Biochemist: The target is Cas6, the CRISPR precursor RNA processing endoribonuclease from Campylobacter.

Target sequence: MINMRFCKISVLFKSKNKPPYFIGSQLRGALGYALKDVACIDKSKICQNCEFYNNCVYYRAFEEKNSYHKYRLDFELNKPYYDFNLYVFDDECEYVFDYISAIHKMLTEFGVGENREIINDFSIYVNDEKIYQNNHFYQLENYIDNINLNTFSKNIELILLTPLRIKKNNVFIRDMNIELLDIINSIQKRYSFIYNQTNFKINLEGKIVSKNLSYQELNRKSNRQNTKMQLGGLIGTIKIQDLNHQTYKLLKIGEYIGVGKQCVFGLGKIIIKEENE

Starting binder: SEEMIREAGEIVARLEDYVRNPGRPIEELERLKERLKELAMKYAIPFYRVNNLKNAAKVLIEAAREGDRARMERIARAIRAVYEELKEAYRRAL

Here is the predicted structure of the unmutated complex.
């Protein structure tokens, strides 16, 4: 099995302003402006004729028209804080310092939230090792980790913590229509893109035995494109029994890479909980 | 620090020398890129232009592998410009 490399960048700070219910649009928008500023070598900031656009982290993350990206935001809904993770996967890990520099500039120069609050008291971690706090810089030499697939449970509770957006036959799946295969296929497609893998046969085993789901709509104006975005999907819990190892491993990969559409906004966050018995 | 500026300047000069005298092993460029990565691990948060140099060196390596000398020359000029911006950013922070 290949090494499934990732960097988890964790950012902790307190804002004097109450965060919105969903922070993903604000975070991704602010990240985009900051990343363009720190990554762009050409002062014109025009990507069309840039010598570097094919290898530019900003171009890959925000300008390329792909269904998938090798990063995602990770946070919880309806919290009194802006704490978040930024996951970076596979060969994109080679650009981790672009993302870290962008986050630093986002907080100290561009500001966060509706009021563009400048944040000077914050910390940044990479794979749980502190690399920055309040103008103190730490050198961290081990910034790449690998997805851990050494666990297994036949029976689980799958928690959908941010909206899960999966299309089937050009229609977003509702709670009554979601099947385990829909979730697993979405994870495989994301995995194949992120880690440059071809299709492989899935011997799916497992049954959804209960669902406690609701469809949640997250309507948010995009600051970068001045457009209204619709970020709706399923939230809640699904109990799954009789998983085999392959199916469980794919769900585990989904905990790291996210599931479904718009993971760059923090959607598709799942958590596996083992059942007591 | 002044060490950051001196080290980055030496690396940029050696990248430029490679472009003027191509045909040497690409491993020389890869070692210089690795030196820039080490500088970025120390300084990139306060001085992100150090990381720009590392990223540009990666693109220079790609141009060298393709044998595209005109592109190598354009990239080397951009690398020099980034280094001059790094020096200015450092001067302003003093």
């Amino acid at each position: 099995m290949i090494n499934m490399r990732f960097c988890k960048i964790s950012v902790l700070f307190k804002s004097k302003n109450k965060p919105p219910y969903f922070i993903g649009s604000q975070l991704r928008g602010a990240l985009g402006y900051a990343l363009k500023d720190v990554a762009c070598i050409d002062k014109s900031k025009i990507c069309q004729n840039c010598e570097f656009y094919n290898n530019c982290v900003y171009y890959r993350a925000f300008e390329e028209k792909n269904s998938y990206h090798k990063y995602r935001l990770d946070f919880e809904l309806n919290k009194p804080y802006y704490d978040f993770n930024l996951y970076v996967f596979d060969d994109e890990c080679e650009y981790v310092f672009d993302y870290i520099s962008a986050i630093h500039k986002m907080l100290t120069e561009f500001g966060v939230g509706e009021n563009r609050e400048i944040i000077n008291d914050f910390s940044i971690y990479v794979n749980d090792e502190k690399i920055y706090q309040n103008n103190h810089f730490y050198q961290l030499e081990n910034y790449i980790d690998n997805i851990n697939l050494n666990t297994f449970s036949k029976n689980i509770e799958l928690i959908l913590l941010t909206p899960l957006r999966i299309k089937k036959n050009n229609v977003f799946i509702r709670d009554m229509n979601i099947e385990l295969l829909d979730i697993i296929n979405s994870i495989q497609k994301r995995y194949s893109f992120i880690y440059n893998q071809t299709n492989f046969k899935i011997n799916l085993e497992g049954k959804i035995v209960s669902k406690n789901l609701s469809y949640q709509e997250l309507n948010r104006k995009s600051n970068r494109q001045n457009t209204k975005m619709q970020l709706g999907g399923l939230i809640g819990t699904i109990k799954i029994q009789d998983l085999n190892h392959q199916t469980y491993k794919l769900l585990k990969i989904g905990e790291y890479i996210g599931v479904g559409k718009q993971c760059v906004f923090g959607l598709g966050k799942i958590i596996i909980k083992e059942e007591n018995e | 620090s002044e060490e950051m500026i001196r080290e980055a300047g030496e690396i940029v000069a050696r990248l430029e020398d490679y472009v003027r005298n191509p045909g040497r092993p690409i491993e020389e460029l890869e070692r210089l890129k690795e030196r820039l990565k080490e500088l970025a691990m120390k300084y990139a948060i306060p001085f992100y232009r150090v990381n720009n140099l590392k990223n540009a060196a990666k693109v220079l390596i790609e141009a060298a592998r393709e044998g595209d000398r005109a592109r190598m020359e354009r990239i080397a000029r951009a690398i020099r410009a980034v280094y001059e911006e790094l020096k200015e950013a450092y001067r302003r922070a003093l």

Structural biologist: Every structure and binding change here is a computational prediction, not an observation.

Biochemist: The binder's R74, in helix 4, forms a salt bridge with target E51. Would predicted binding be better or worse after R74N?

Structural biologist: Neither, it should be similar. Asparagine hydrogen-bonds to E51 instead, and binder R71 loses its own bridge there, so those charge pairs look dispensable. We keep the starting binder as the working design.

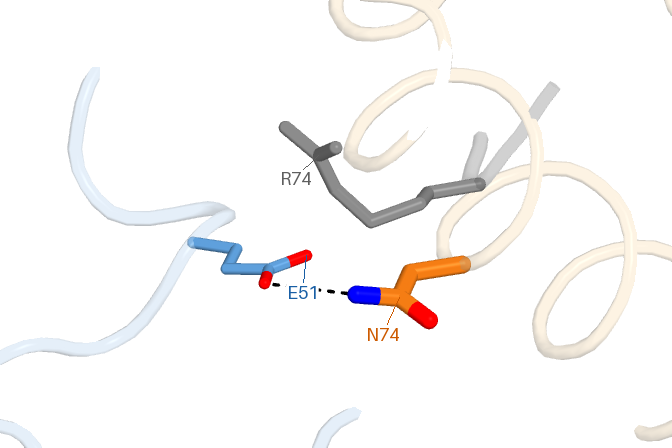
R74N beside target E51, with the old side chain gray, the new one orange and target residues blue. Each close-up shows one of several predicted models, with close polar atoms joined by dashes; the description keeps to bonds found in a majority of the models.

Biochemist: A78, in the same helix, rests against target F52. Give me a call on A78S: keep, cut, or indifferent?

Structural biologist: Indifferent; predicted binding is flat. Serine still meets the ring, probably because it is nearly alanine's size.

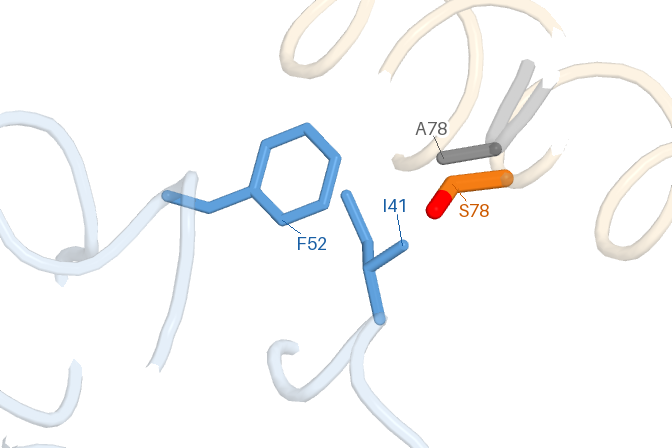
A78S with target I41 and F52.

Biochemist: V59, in helix 3, contacts target F52 and N55. Summarise the expected consequence of V59L.

Structural biologist: Unaltered binding, as modelled. Leucine keeps both partners, so there seems to be room for it, although binder R71 lets go of target E51.

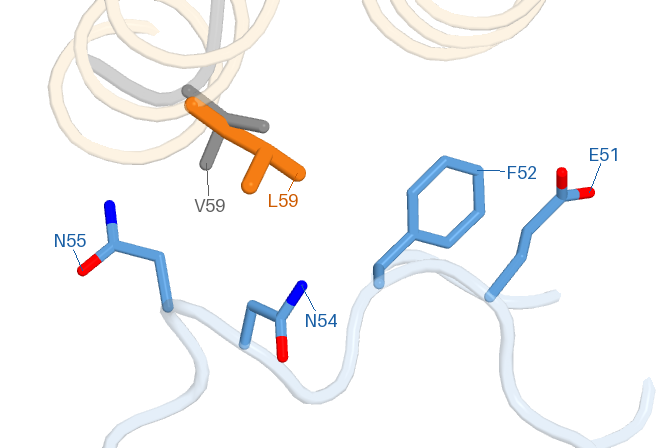
V59L with target E51, F52, N54 and N55.

Biochemist: In helix 3, N51, N52 and K58 hydrogen-bond to the target's D98, V38 backbone and Y95, respectively. Where does N51K+N52F+K58M land relative to the working design?

Structural biologist: Far below it in predicted binding. All those hydrogen bonds disappear. Lysine lies against target F97 and D98, phenylalanine against V38 through I41, and methionine only grazes the surface. Nonpolar contact may be a poor substitute here, though no single edit can be blamed.

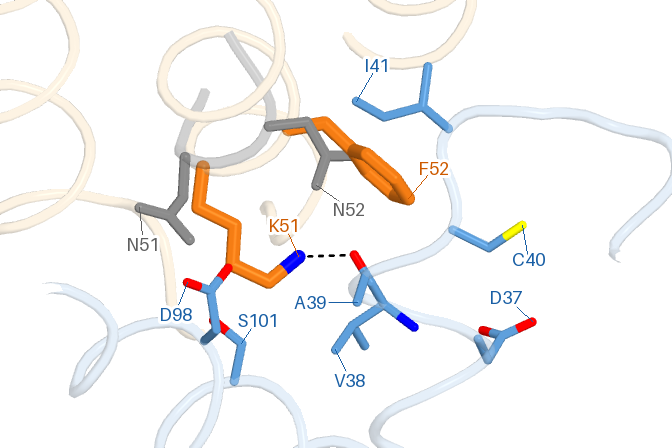
N52F and N51K with target D37 through I41, D98 and S101.

Biochemist: Binder K37, in helix 2, pairs with target E94 and hydrogen-bonds to Y143; E62 bonds to target N55, and R74 bridges to E51. Weaker or stronger with K37M+E62H+R74Y?

Structural biologist: Neither, by the prediction. Methionine leans on target Y143, histidine hydrogen-bonds to N54, and tyrosine covers E51 and F52. The added packing may offset the lost salt bridges.

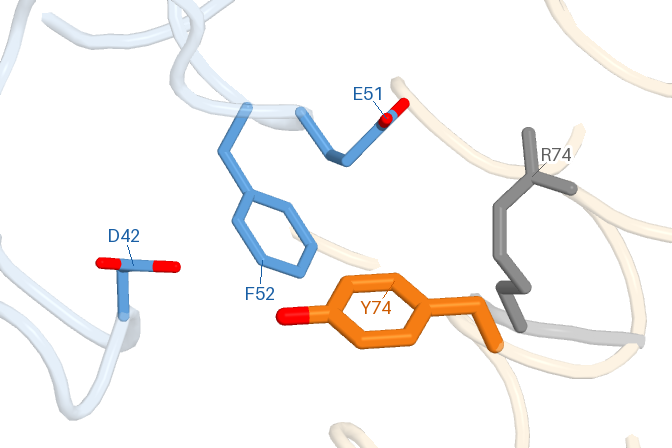
R74Y with target D42, E51 and F52.

Biochemist: M41, in helix 2, touches target F97 and E141. True or false: M41F is predicted to bind less tightly than the working design.

Structural biologist: False; it should be roughly equal. The ring keeps those neighbours and reaches target Y143, while its backbone bonds to Q139. Binder V82 loses target I41, perhaps cancelling any gain.

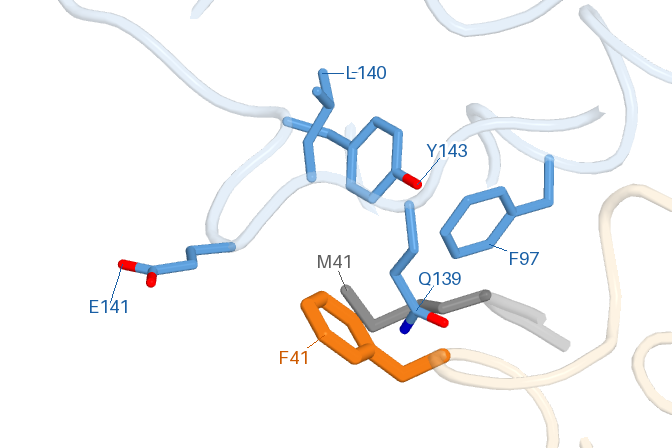
M41F with target F97, Q139, L140, E141 and Y143.

Biochemist: A56, in helix 3, only brushes target I41 and F52. Should binding be better or worse after A56G?

Structural biologist: Neither, it should be similar. Glycine just skims I41, and contacts elsewhere are traded. The methyl group apparently contributes little.

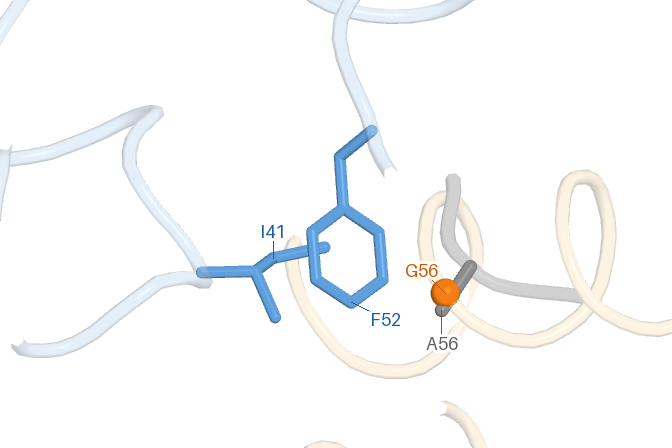
A56G with target I41 and F52.

Biochemist: Binder Y48 sits against target V38 and hydrogen-bonds to K105. Your call on Y48H?

Structural biologist: Indifferent; computed binding is flat. Histidine retains V38 but loses K105, suggesting that this hydrogen bond is optional.

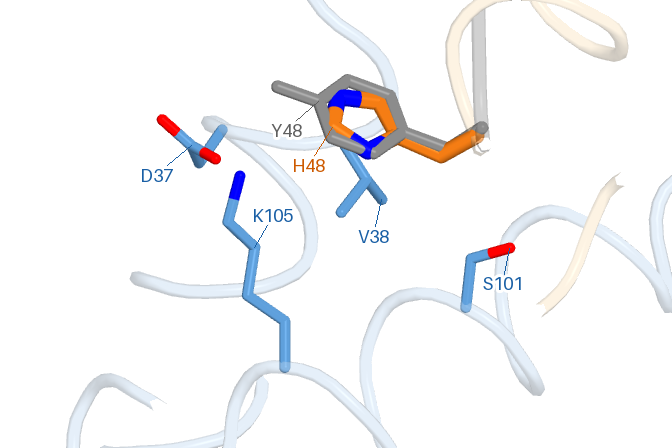
Y48H with target D37, V38, S101 and K105.

Biochemist: Binder K37 holds target E94 and Y143, K42 grazes Q139, and V82 touches I41. Summarise the consequence of K37R+K42L+V82A.

Structural biologist: Reduced binding is predicted. Arginine loses E94 and only skims Y143, while leucine and alanine have no lasting partners. Contacts lost without replacement probably explain it, but their shares are unclear. We discard it.

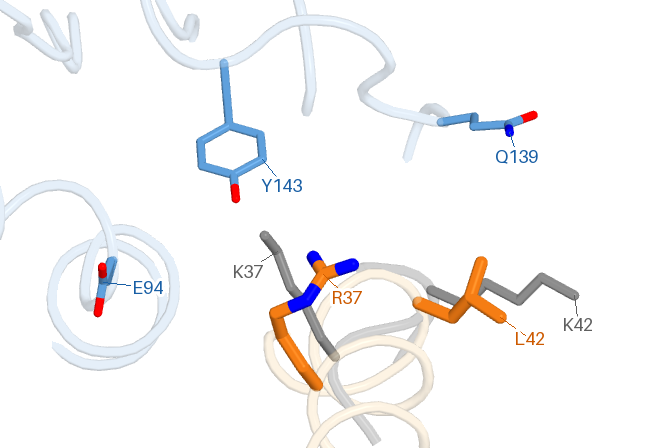
K37R and K42L with target E94, Q139 and Y143.

Biochemist: Binder A40 is marginally in reach of target F97, A78 meets F52, and V82 meets I41. Where does A40Y+A78M+V82N land?

Structural biologist: Below the working design, as predicted binding goes. Tyrosine engages target F97, methionine adds D42, and asparagine hydrogen-bonds to K43 and the I41 backbone. But binder R49, K54 and N55 all lose contacts, so the bigger side chains may unseat helix 3.

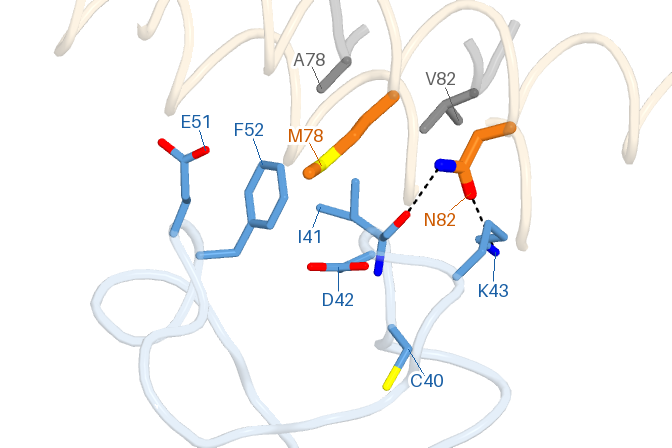
A78M and V82N with target C40 through K43, E51 and F52.

Biochemist: E85, in helix 4, has no consistent target partner. Weaker or stronger with E85D?

Structural biologist: Neither is expected. Aspartate gains a salt bridge with target K43, but at the interface's edge, competition from water may leave it worth little.

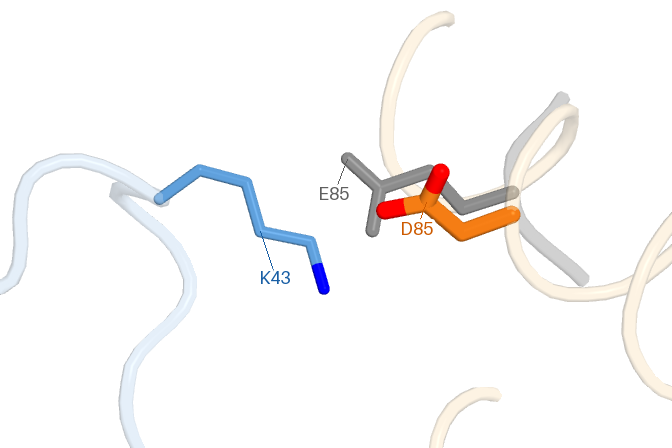
E85D with target K43.

Biochemist: P46, at the end of helix 2, lies against target F137. True or false: P46E should bind less tightly.

Structural biologist: False; it is predicted to bind more tightly, and becomes the working design. Glutamate still touches F137. Binder A40 now meets target F97, and M41 forms a backbone hydrogen bond with L140, though Y48 loses K105. Removing the rigid proline may let helix 2 settle differently.

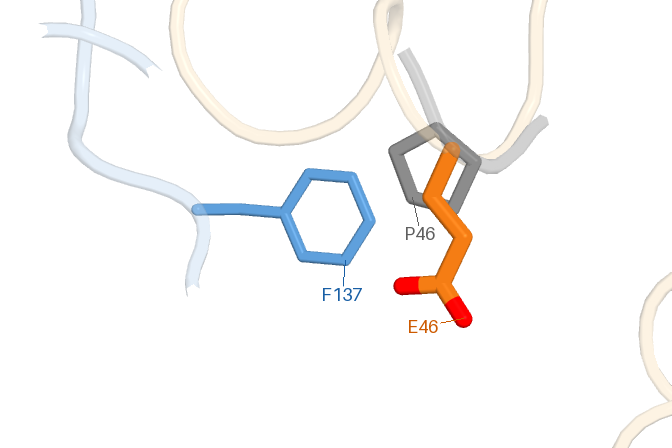
P46E with target F137.

Biochemist: Now binder E46 touches target F137, R74 pairs with E51, and I75 contacts F52. Better or worse after E46L+R74H+I75Y?

Structural biologist: Worse, the prediction says. Histidine and tyrosine both hydrogen-bond to target E51, and tyrosine keeps F52, but leucine leaves F137 and merely brushes H104. Helix 2's recent gains vanish, which may matter, though the edits cannot be separated.

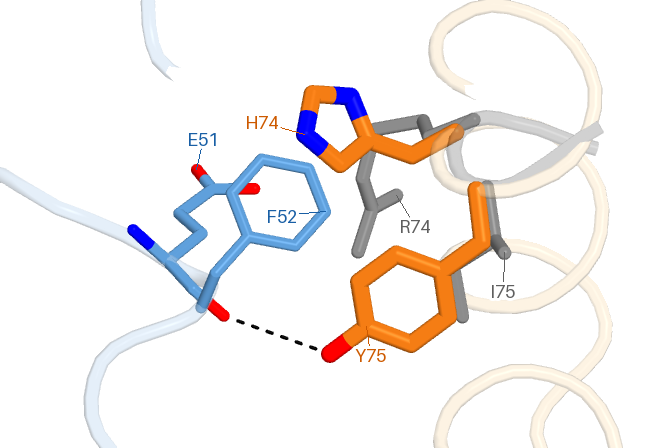
I75Y and R74H with target E51 and F52.

Biochemist: Binder M41 currently contacts target F97, L140 and E141, including that backbone bond. Keep, cut, or indifferent on M41F in this background?

Structural biologist: Cut; modelled binding worsens. The ring touches target F97 and Y143 but gives up L140 and E141, and binder R49 loses the C40 backbone. This edit was neutral before P46E, so the resettled helix may accommodate a rigid ring less well.

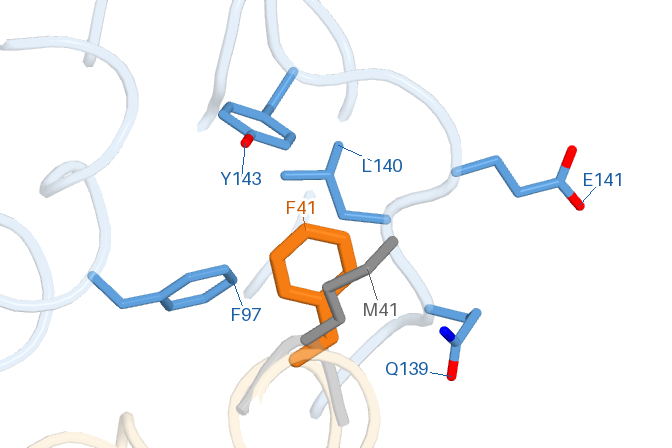
M41F with target F97, Q139, L140, E141 and Y143.

Biochemist: Binder A40 now rests on target F97. Summarise the consequence of A40S.

Structural biologist: Binding is computed to be unaltered. Serine keeps the contact, so either small side chain seems to fit.

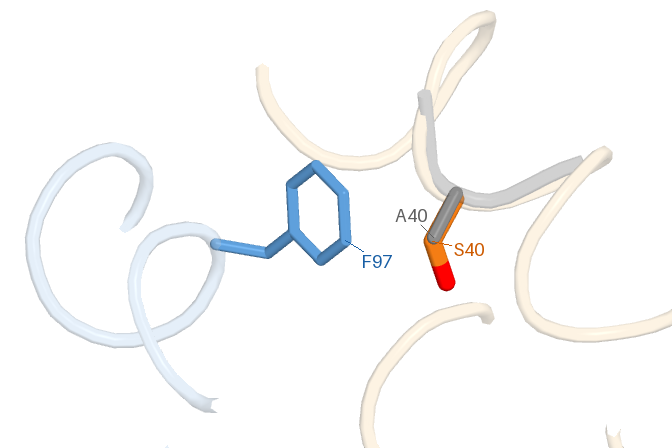
A40S with target F97.

Biochemist: Binder E46 touches target F137. R49 bonds to the target's C40 backbone, close to the like-charged K43, and N52 bonds to the V38 backbone and touches I41. Where does E46N+R49W+N52W land?

Structural biologist: Below the working design in predicted affinity. Asparagine keeps F137. W49 finds no stable partner, while W52 bonds to the target's A39 backbone and contacts I41 and F52. Losing the original backbone bonds plausibly outweighs relieving the repulsion, though that echo of the N52F mutant again involves several edits.

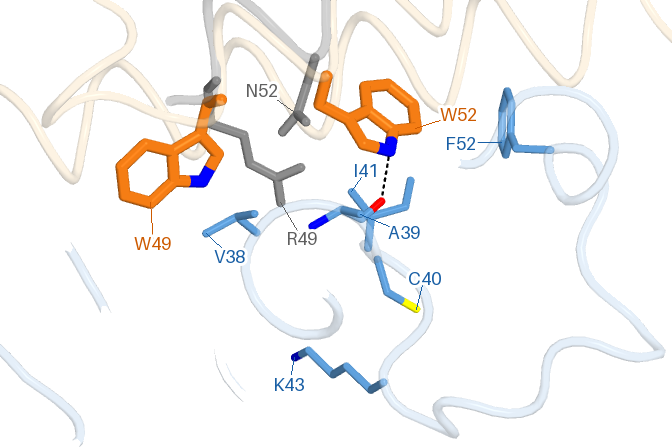
N52W and R49W with target V38 through I41, K43 and F52.

Biochemist: Binder A44 touches target F97, and its backbone bonds to S101. I45 nestles among target I100, H104, I131, Y132 and F137, and A78 meets F52. Weaker or stronger with A44G+I45A+A78Q?

Structural biologist: Stronger, by the prediction, so this becomes the working design. Glycine only grazes target F97 and S101, alanine keeps I100 and F137, and glutamine lies against F52. Binder M41 loses its L140 bond, but Y48 regains target K105 and N51 bonds to the F97 backbone. Trimming helix 2 may let helix 3 seat better, though no edit earns the credit alone.

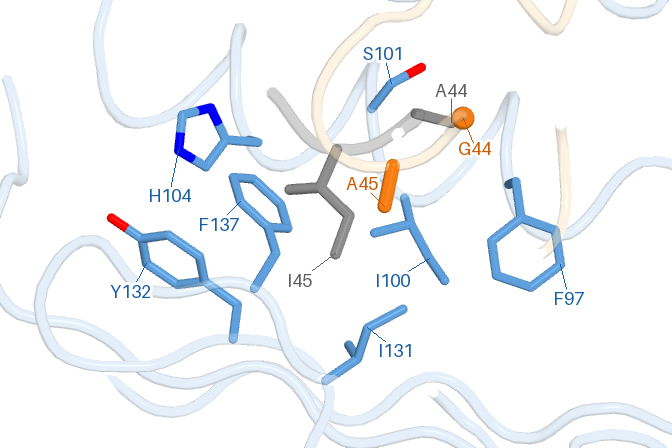
I45A and A44G with target F97, I100, S101, H104, I131, Y132 and F137.

Biochemist: Which design comes out best overall?

Structural biologist: That one, carrying A44G+I45A+P46E+A78Q. It is predicted to bind far better than the start, with a confidently modelled interface.

Final sequence: SEEMIREAGEIVARLEDYVRNPGRPIEELERLKERLKELAMKYGAEFYRVNNLKNAAKVLIEAAREGDRARMERIARQIRAVYEELKEAYRRAL

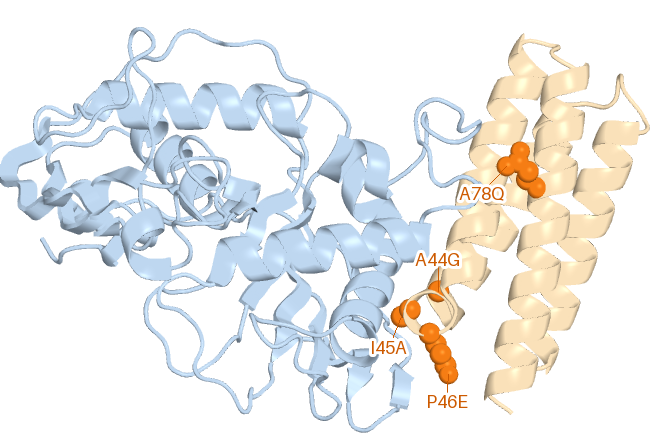
The final complex, with the target pale blue, the binder pale orange and side chains that differ from the start as orange spheres.

Biochemist: So what does this target want from a binder?

Structural biologist: The predictions favor a polar helix 3: binder R49 and N52 bonding to the target's C40 and V38 backbone, and N51, K54, N55 and K58 engaging the stretch from E94 to D98.

In helix 2, they favor flexible methionine at 41 against target F97, and glutamate over proline at 46 beside F137. Small residues at 44 and 45 do well, at least together with glutamine at 78. Binder V59, I75 and Q78 cover target F52, and V82 supplies a nonpolar contact with I41.

Charge pairs from binder positions 74 and 85 appear to add little. The changes to avoid, judging partly from combined edits, are bulky aromatics at 49 and 52, phenylalanine at 41 alongside E46, and new contacts that come at the expense of helix 3's hydrogen bonds.